A binder that meets the strands and loops of a small protein faces a mixed chemical problem: it must cover exposed hydrophobic side chains while accommodating the charged groups beside them. The target here was a MoaD/ThiS family protein from Desulfobacterales, and the binder was a nanobody, numbered sequentially rather than by an antibody scheme. All structures, and all judgments of whether binding rose, fell or held, were computed rather than measured.

Target sequence: MISVNVKLYGTLPWRFQGYDPEKGLTVQLGQGARVLDLTEKLNIAPADTGVVAIDGRVAKPEERIRAGATIRIFQVAHGG

Starting nanobody: EVQLVESGGGLVQAGGSLRLSCVASGITISDDVMAWYRQPPGNERDWVATIFQEYINYADSVKGRFTVSRDNAKNTLYLQMNSLEPEDTATYYCWDDDNAIWGQGTLVTVSS

Each round mutated the working design, the best binder up to that point. The first introduced N57L in CDR2, where the asparagine lay against target Q75. Relative to the starting design, predicted binding was essentially unchanged. The leucine reached target Y9, F74 and A77 as well as Q75, but binder T50 lost touch with F74, perhaps offsetting the wider hydrophobic contact. The mutation was set aside.

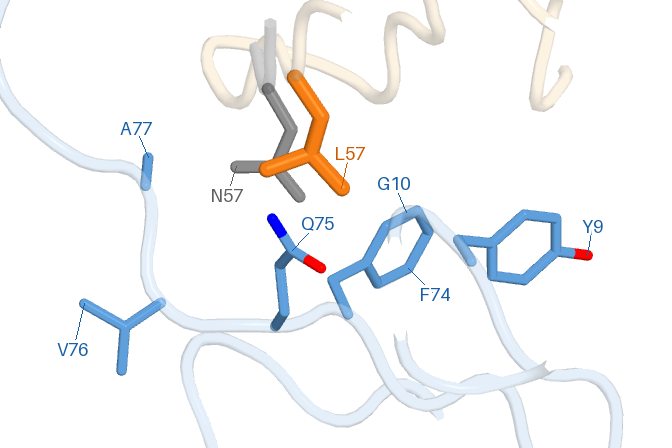
N57L near target Y9, F74, Q75 and A77, with the old side chain gray, the new one orange and target residues blue. The close-ups each come from a single predicted structure, whose polar contacts are dashed; the text follows the consensus of the predictions, so the two can differ.

Round two combined F52Y+Y58F+D97G. In CDR2, F52 rested on target A53 and F74, and Y58 grazed target Q75. In CDR3, D97 formed salt bridges with target K7 and R72, hydrogen-bonded to K7 through backbone, and both hydrogen-bonded to and lay against target Y9. With these mutations, modelled binding appeared greatly diminished, and no reliable complex emerged. Losing the aspartate's polar network was a plausible cause, although the mutations could not be separated.

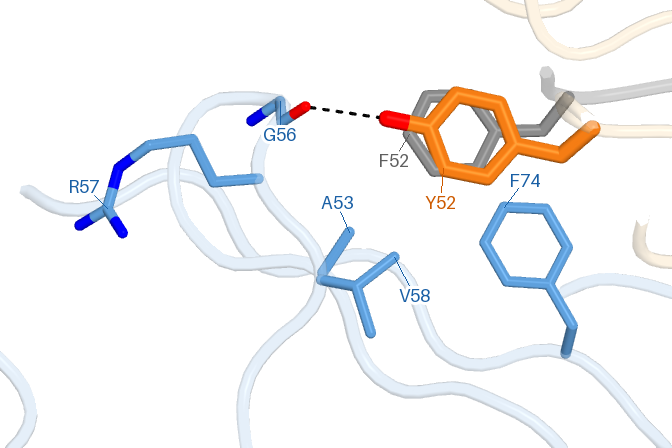
F52Y beside target A53, V58 and F74.

F52W next enlarged the ring over target A53 and F74. The variant's computed affinity was similar to the working design's. The indole extended to target G56 and V58, and binder T50 met target Y9. There was evidently room for a larger ring, but it was not retained.

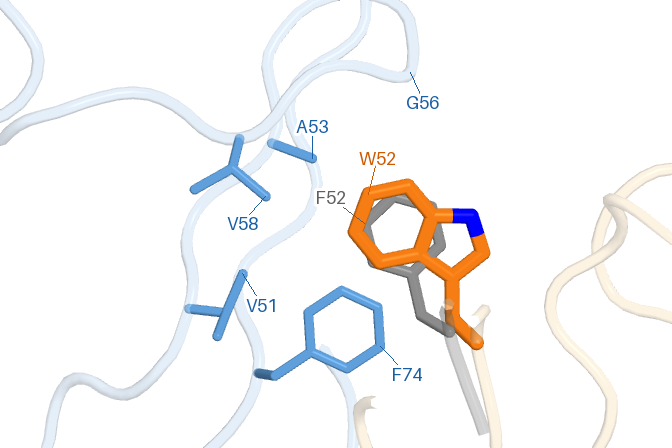
F52W with target A53, G56, V58 and F74.

Round four brought V33D+F52L+I56L. V33, in CDR1, sat against target Y9, R72 and F74; F52 covered target A53 and F74; and I56, in CDR2, brushed target A77. This variant was predicted to bind far less tightly and had no dependable pose. A carboxylate pressed against aromatic rings may have been costly to desolvate, and leucine offered less surface than phenylalanine, but neither was tested alone.

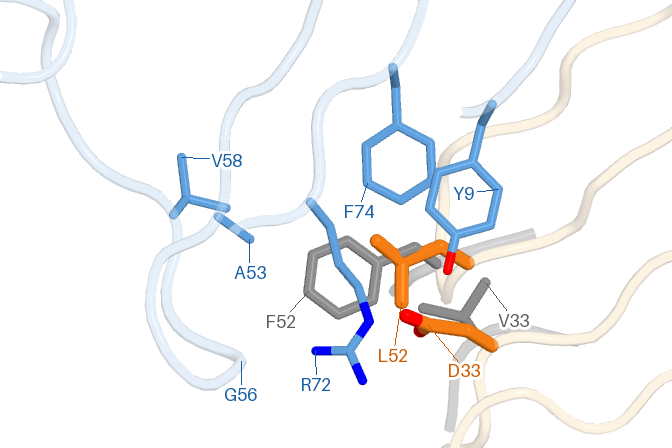
F52L and V33D among target Y9, A53, R72 and F74.

W95F shrank the CDR3 ring that leaned on target E22. Relative to the working design, predicted binding held steady. Phenylalanine kept that contact, binder A100 joined it, and binder T50 shifted from target F74 to Y9. The smaller ring seemed sufficient, though the working design stayed as it was.

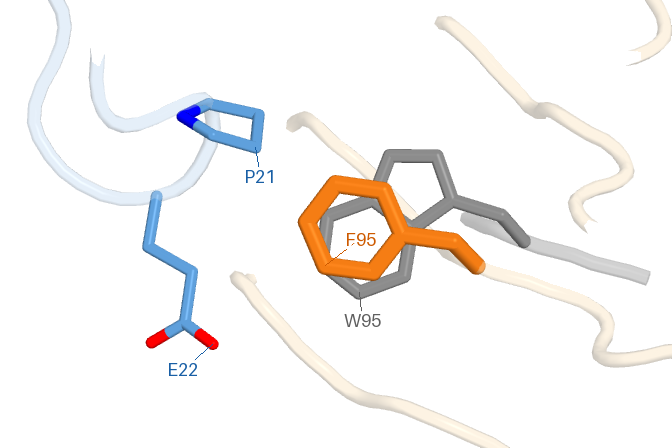
W95F next to target P21 and E22.

V33L+W95G+D97E altered the valine on target Y9, R72 and F74, the tryptophan on target E22, and the aspartate linking target K7, Y9 and R72. In their presence, modelled binding appeared much weaker. No trustworthy pose was found, so crowding by leucine, loss of the ring and displacement of the carboxylate all remained possible explanations.

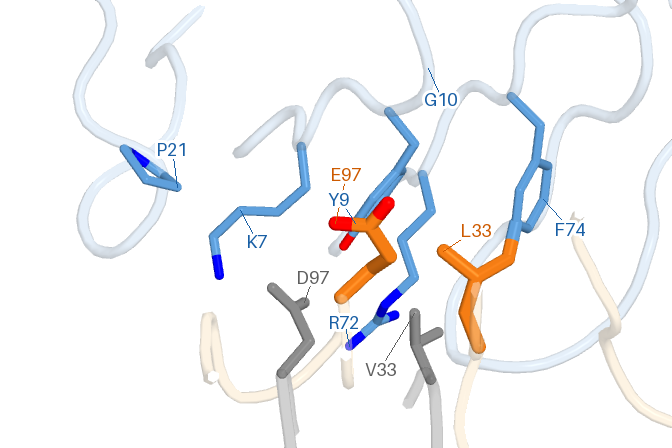
D97E and V33L near target K7, Y9, R72 and F74.

Round seven made only D97E, lengthening the acid held by target K7, Y9 and R72. Computed affinity was far lower, and the complex could not be modelled with confidence. Since glutamate preserves the charge, the likely fault was geometric: an extra methylene would carry the carboxylate out of register with its partners.

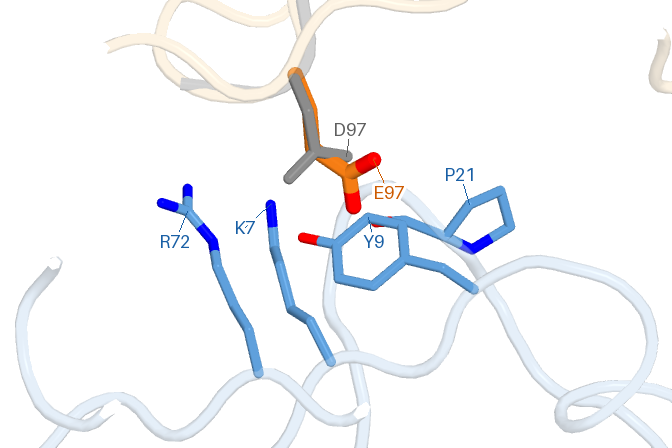
D97E laid onto the earlier pose, with target K7, Y9 and R72.

Round eight joined F52W+N57L+D98N. F52 lay on target A53 and F74, N57 on target Q75, and D98, in CDR3, formed a salt bridge with target R72. This variant was expected to bind far more tightly, and it became the working design. W52 added target G56 and V58, L57 added target Y9, F74 and A77, and N98 only skimmed R72. Elsewhere in the binder, T50 moved from target F74 to Y9, W95 gained target P21, and V33 left R72. F52W and N57L had each been neutral alone, so the gain could have come from their cooperation, from D98N, or from all three. The salt bridge at binder position 98 was apparently dispensable.

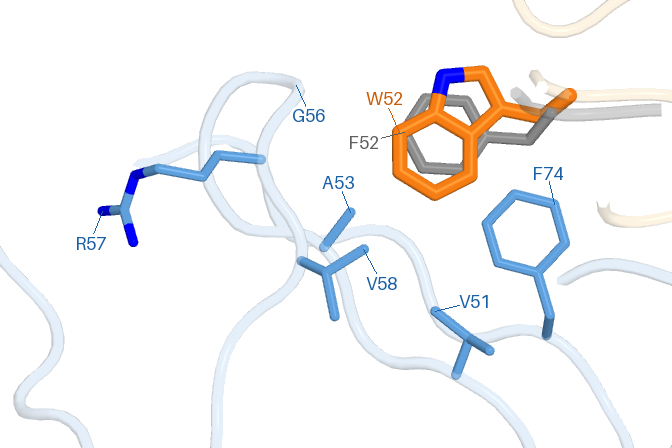
F52W against target A53, G56, V58 and F74.

D97S then put a small hydroxyl in place of the carboxylate engaging target K7, Y9 and R72. Relative to the new working design, predicted binding deteriorated sharply, leaving no credible pose. Serine can hydrogen-bond, but it is short and cannot form salt bridges. Together with D97E, this suggested that both charge and reach mattered.

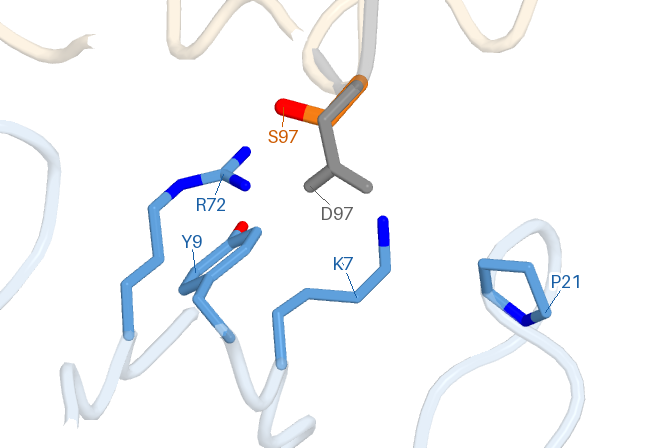
D97S laid onto the earlier pose, with target K7, Y9 and R72.

Round ten tried I56V+D97I+N98L. I56 and N98 lightly touched target A77 and R72, respectively, while D97 held its network with target K7, Y9 and R72. With these mutations, modelled binding appeared severely reduced, and the pose was uncertain. Isoleucine would leave the target's cations without their acidic partner, which might alone account for the loss.

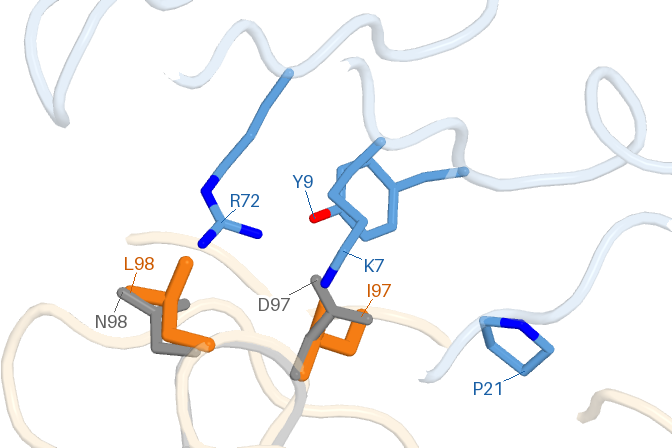
D97I and N98L laid onto the earlier pose, near target K7, Y9 and R72.

L57V shortened the side chain spanning target Y9, F74, Q75 and A77. The variant's computed affinity was much lower. Valine gave up those contacts and met target G10 and V76 instead. Both leucine and the original asparagine branch one carbon farther from the backbone, so shape and reach probably counted for more than hydrophobicity alone.

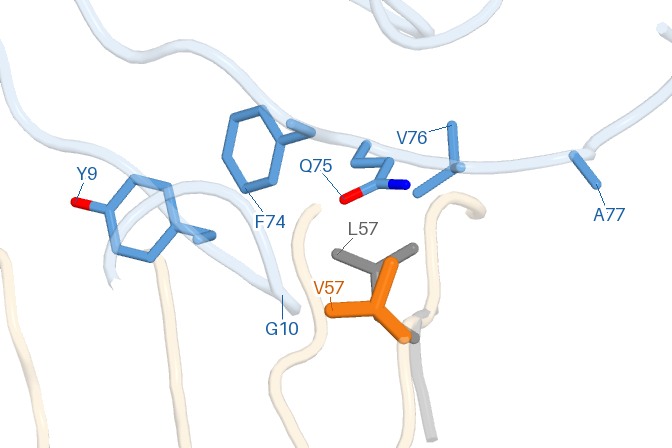
L57V among target Y9, G10, F74, Q75, V76 and A77.

Q53Y replaced a CDR2 glutamine that just reached target G56. This variant was predicted to bind more tightly and was carried forward. The tyrosine made no consistent contact with the target, so the contacts did not explain the gain. An effect on the loop's own conformation was one possibility.

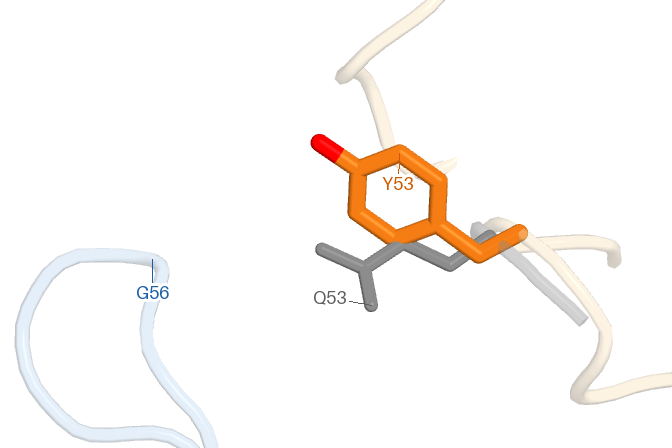
Q53Y and target G56.

N98R placed a cation where asparagine had skimmed target R72. Relative to the working design, predicted binding fell steeply. The new arginine likewise made only glancing contact with R72. Repulsion between like charges was a reasonable inference, since the acidic and neutral residues previously there would have escaped it.

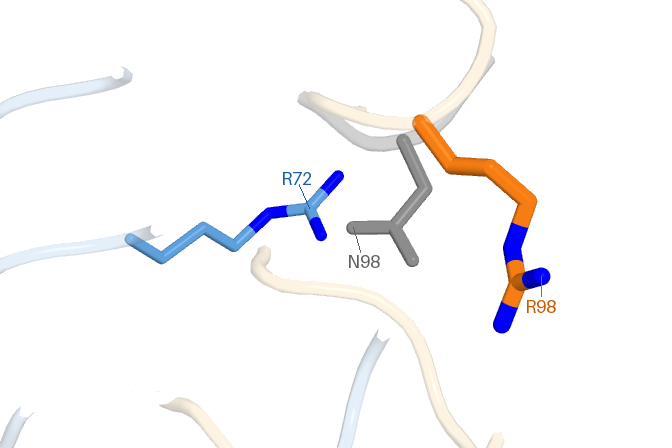
N98R beside target R72.

Round fourteen revisited W95F, with the tryptophan now resting on target P21 as well as E22. In its presence, modelled binding appeared enhanced, and the mutation entered the working design. Phenylalanine kept both contacts, and binder A100 again met E22. The smaller ring may have let CDR3 settle closer. Because the same mutation had been neutral earlier, its value seemed to depend on the surrounding sequence.

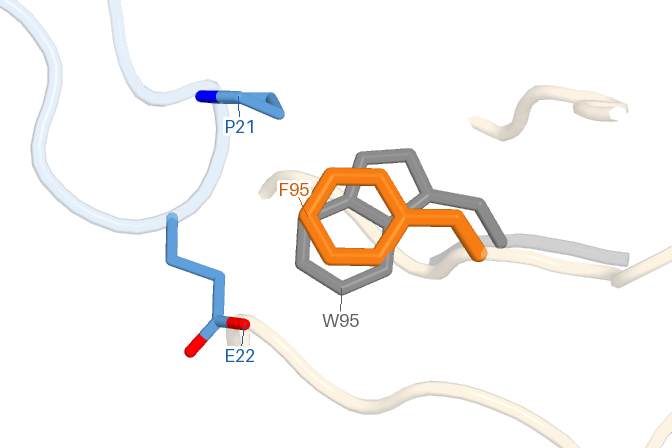
W95F against target P21 and E22.

T50H changed the CDR2 threonine lying against target Y9. Computed affinity was about the same. Histidine preserved that contact and added a hydrogen bond to the backbone of target G10, a bond that perhaps only repaid the cost of shedding water. Threonine was kept.

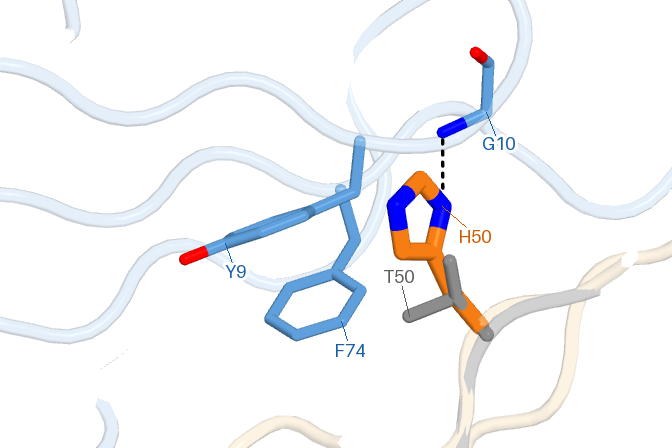
T50H near target Y9, G10 and F74.

L57P substituted proline for the leucine on target Y9, F74, Q75 and A77. This variant was expected to bind much less tightly. Proline kept only a faint contact with F74. Like valine, it probably lacked the reach to fill the site, and its ring may also have strained the backbone.

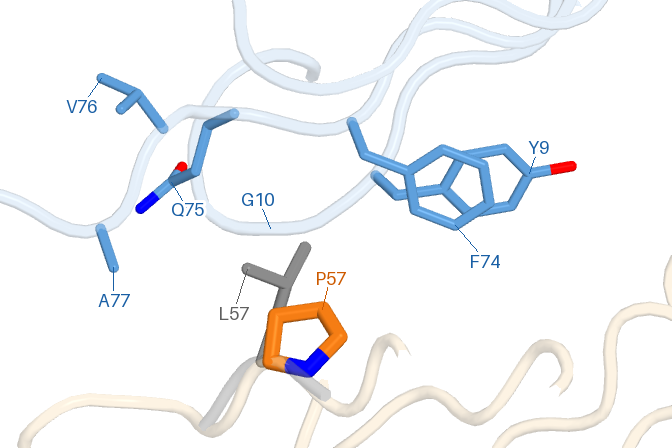
L57P with target Y9, F74, Q75 and A77.

V33Y+Y55F+D97E changed the valine on target Y9 and F74, a CDR2 tyrosine on target V51, and the aspartate bound to target K7, Y9 and R72. Relative to the working design, predicted binding dropped heavily, with no convincing pose. D97E had done as much alone, so little could be learned about its companions.

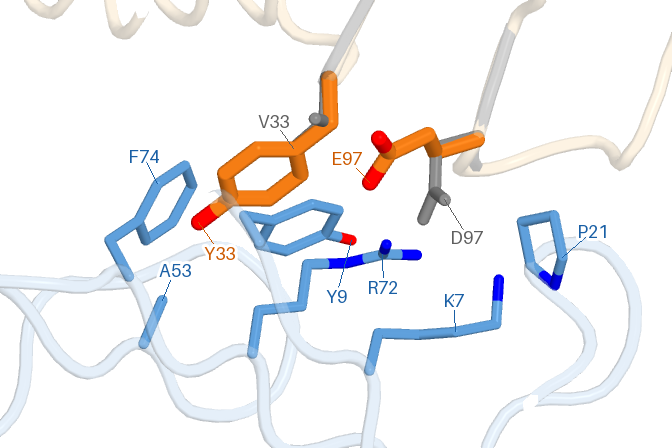
D97E and V33Y laid onto the earlier pose, with target K7, Y9, R72 and F74.

Round eighteen combined Y55T+F95Y+D97S. Y55 touched target V51, F95 lay on target P21 and E22, and D97 engaged target K7, Y9 and R72. With these mutations, modelled binding appeared far weaker, and no reliable complex formed. D97S had already caused such a loss, leaving the effects of the other two unresolved.

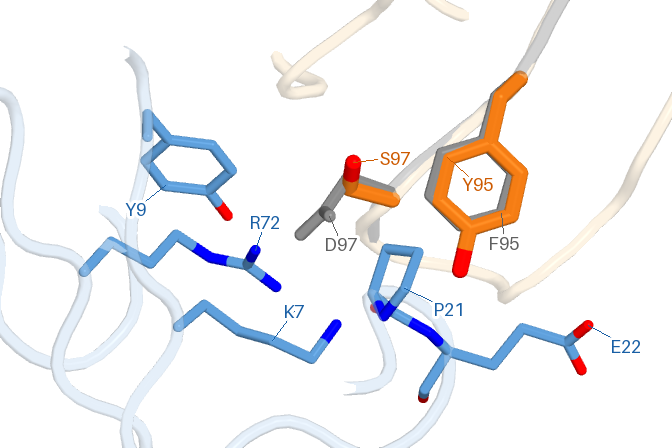
D97S and F95Y laid onto the earlier pose, with target K7, Y9, P21, E22 and R72.

The best design overall carried F52W+Q53Y+N57L+W95F+D98N. It had a confidently modelled interface and was predicted to bind far better than the starting nanobody.

Final nanobody: EVQLVESGGGLVQAGGSLRLSCVASGITISDDVMAWYRQPPGNERDWVATIWYEYILYADSVKGRFTVSRDNAKNTLYLQMNSLEPEDTATYYCFDDNNAIWGQGTLVTVSS

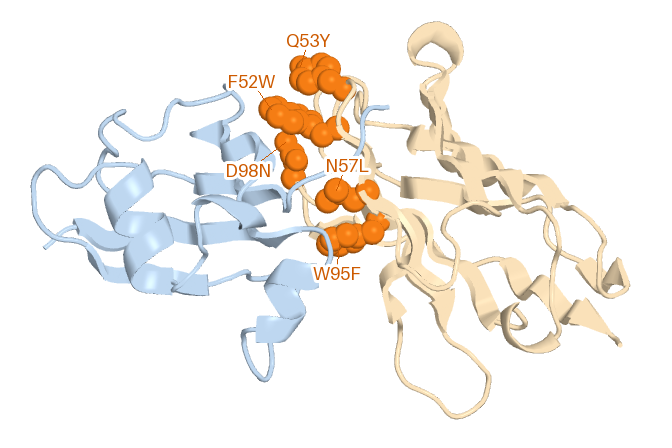
The final complex, with the target pale blue, the binder pale orange and the mutated side chains as orange spheres.

The predictions favored, above all, aspartate at binder position 97, paired with target K7, Y9 and R72. Every variant that replaced it fared far worse, even with glutamate. Around it they favored hydrophobic cover for the target's strands: binder V33 and L57 on target Y9 and F74, binder W52 across target A53, G56, V58 and F74, and binder Y55 on target V51. Position 57 called for leucine's reach, with valine and proline to be avoided. On the target's loops, binder F95 suited P21 and E22, supported by binder A100 and a hydrogen bond from framework W102 to E22, while framework W47 lay on target G10. Binder position 50 accepted threonine or histidine, and tyrosine helped at position 53 for reasons the contacts did not reveal. At binder position 98, beside target R72, the predictions favored a design with neutral asparagine and argued strongly against arginine.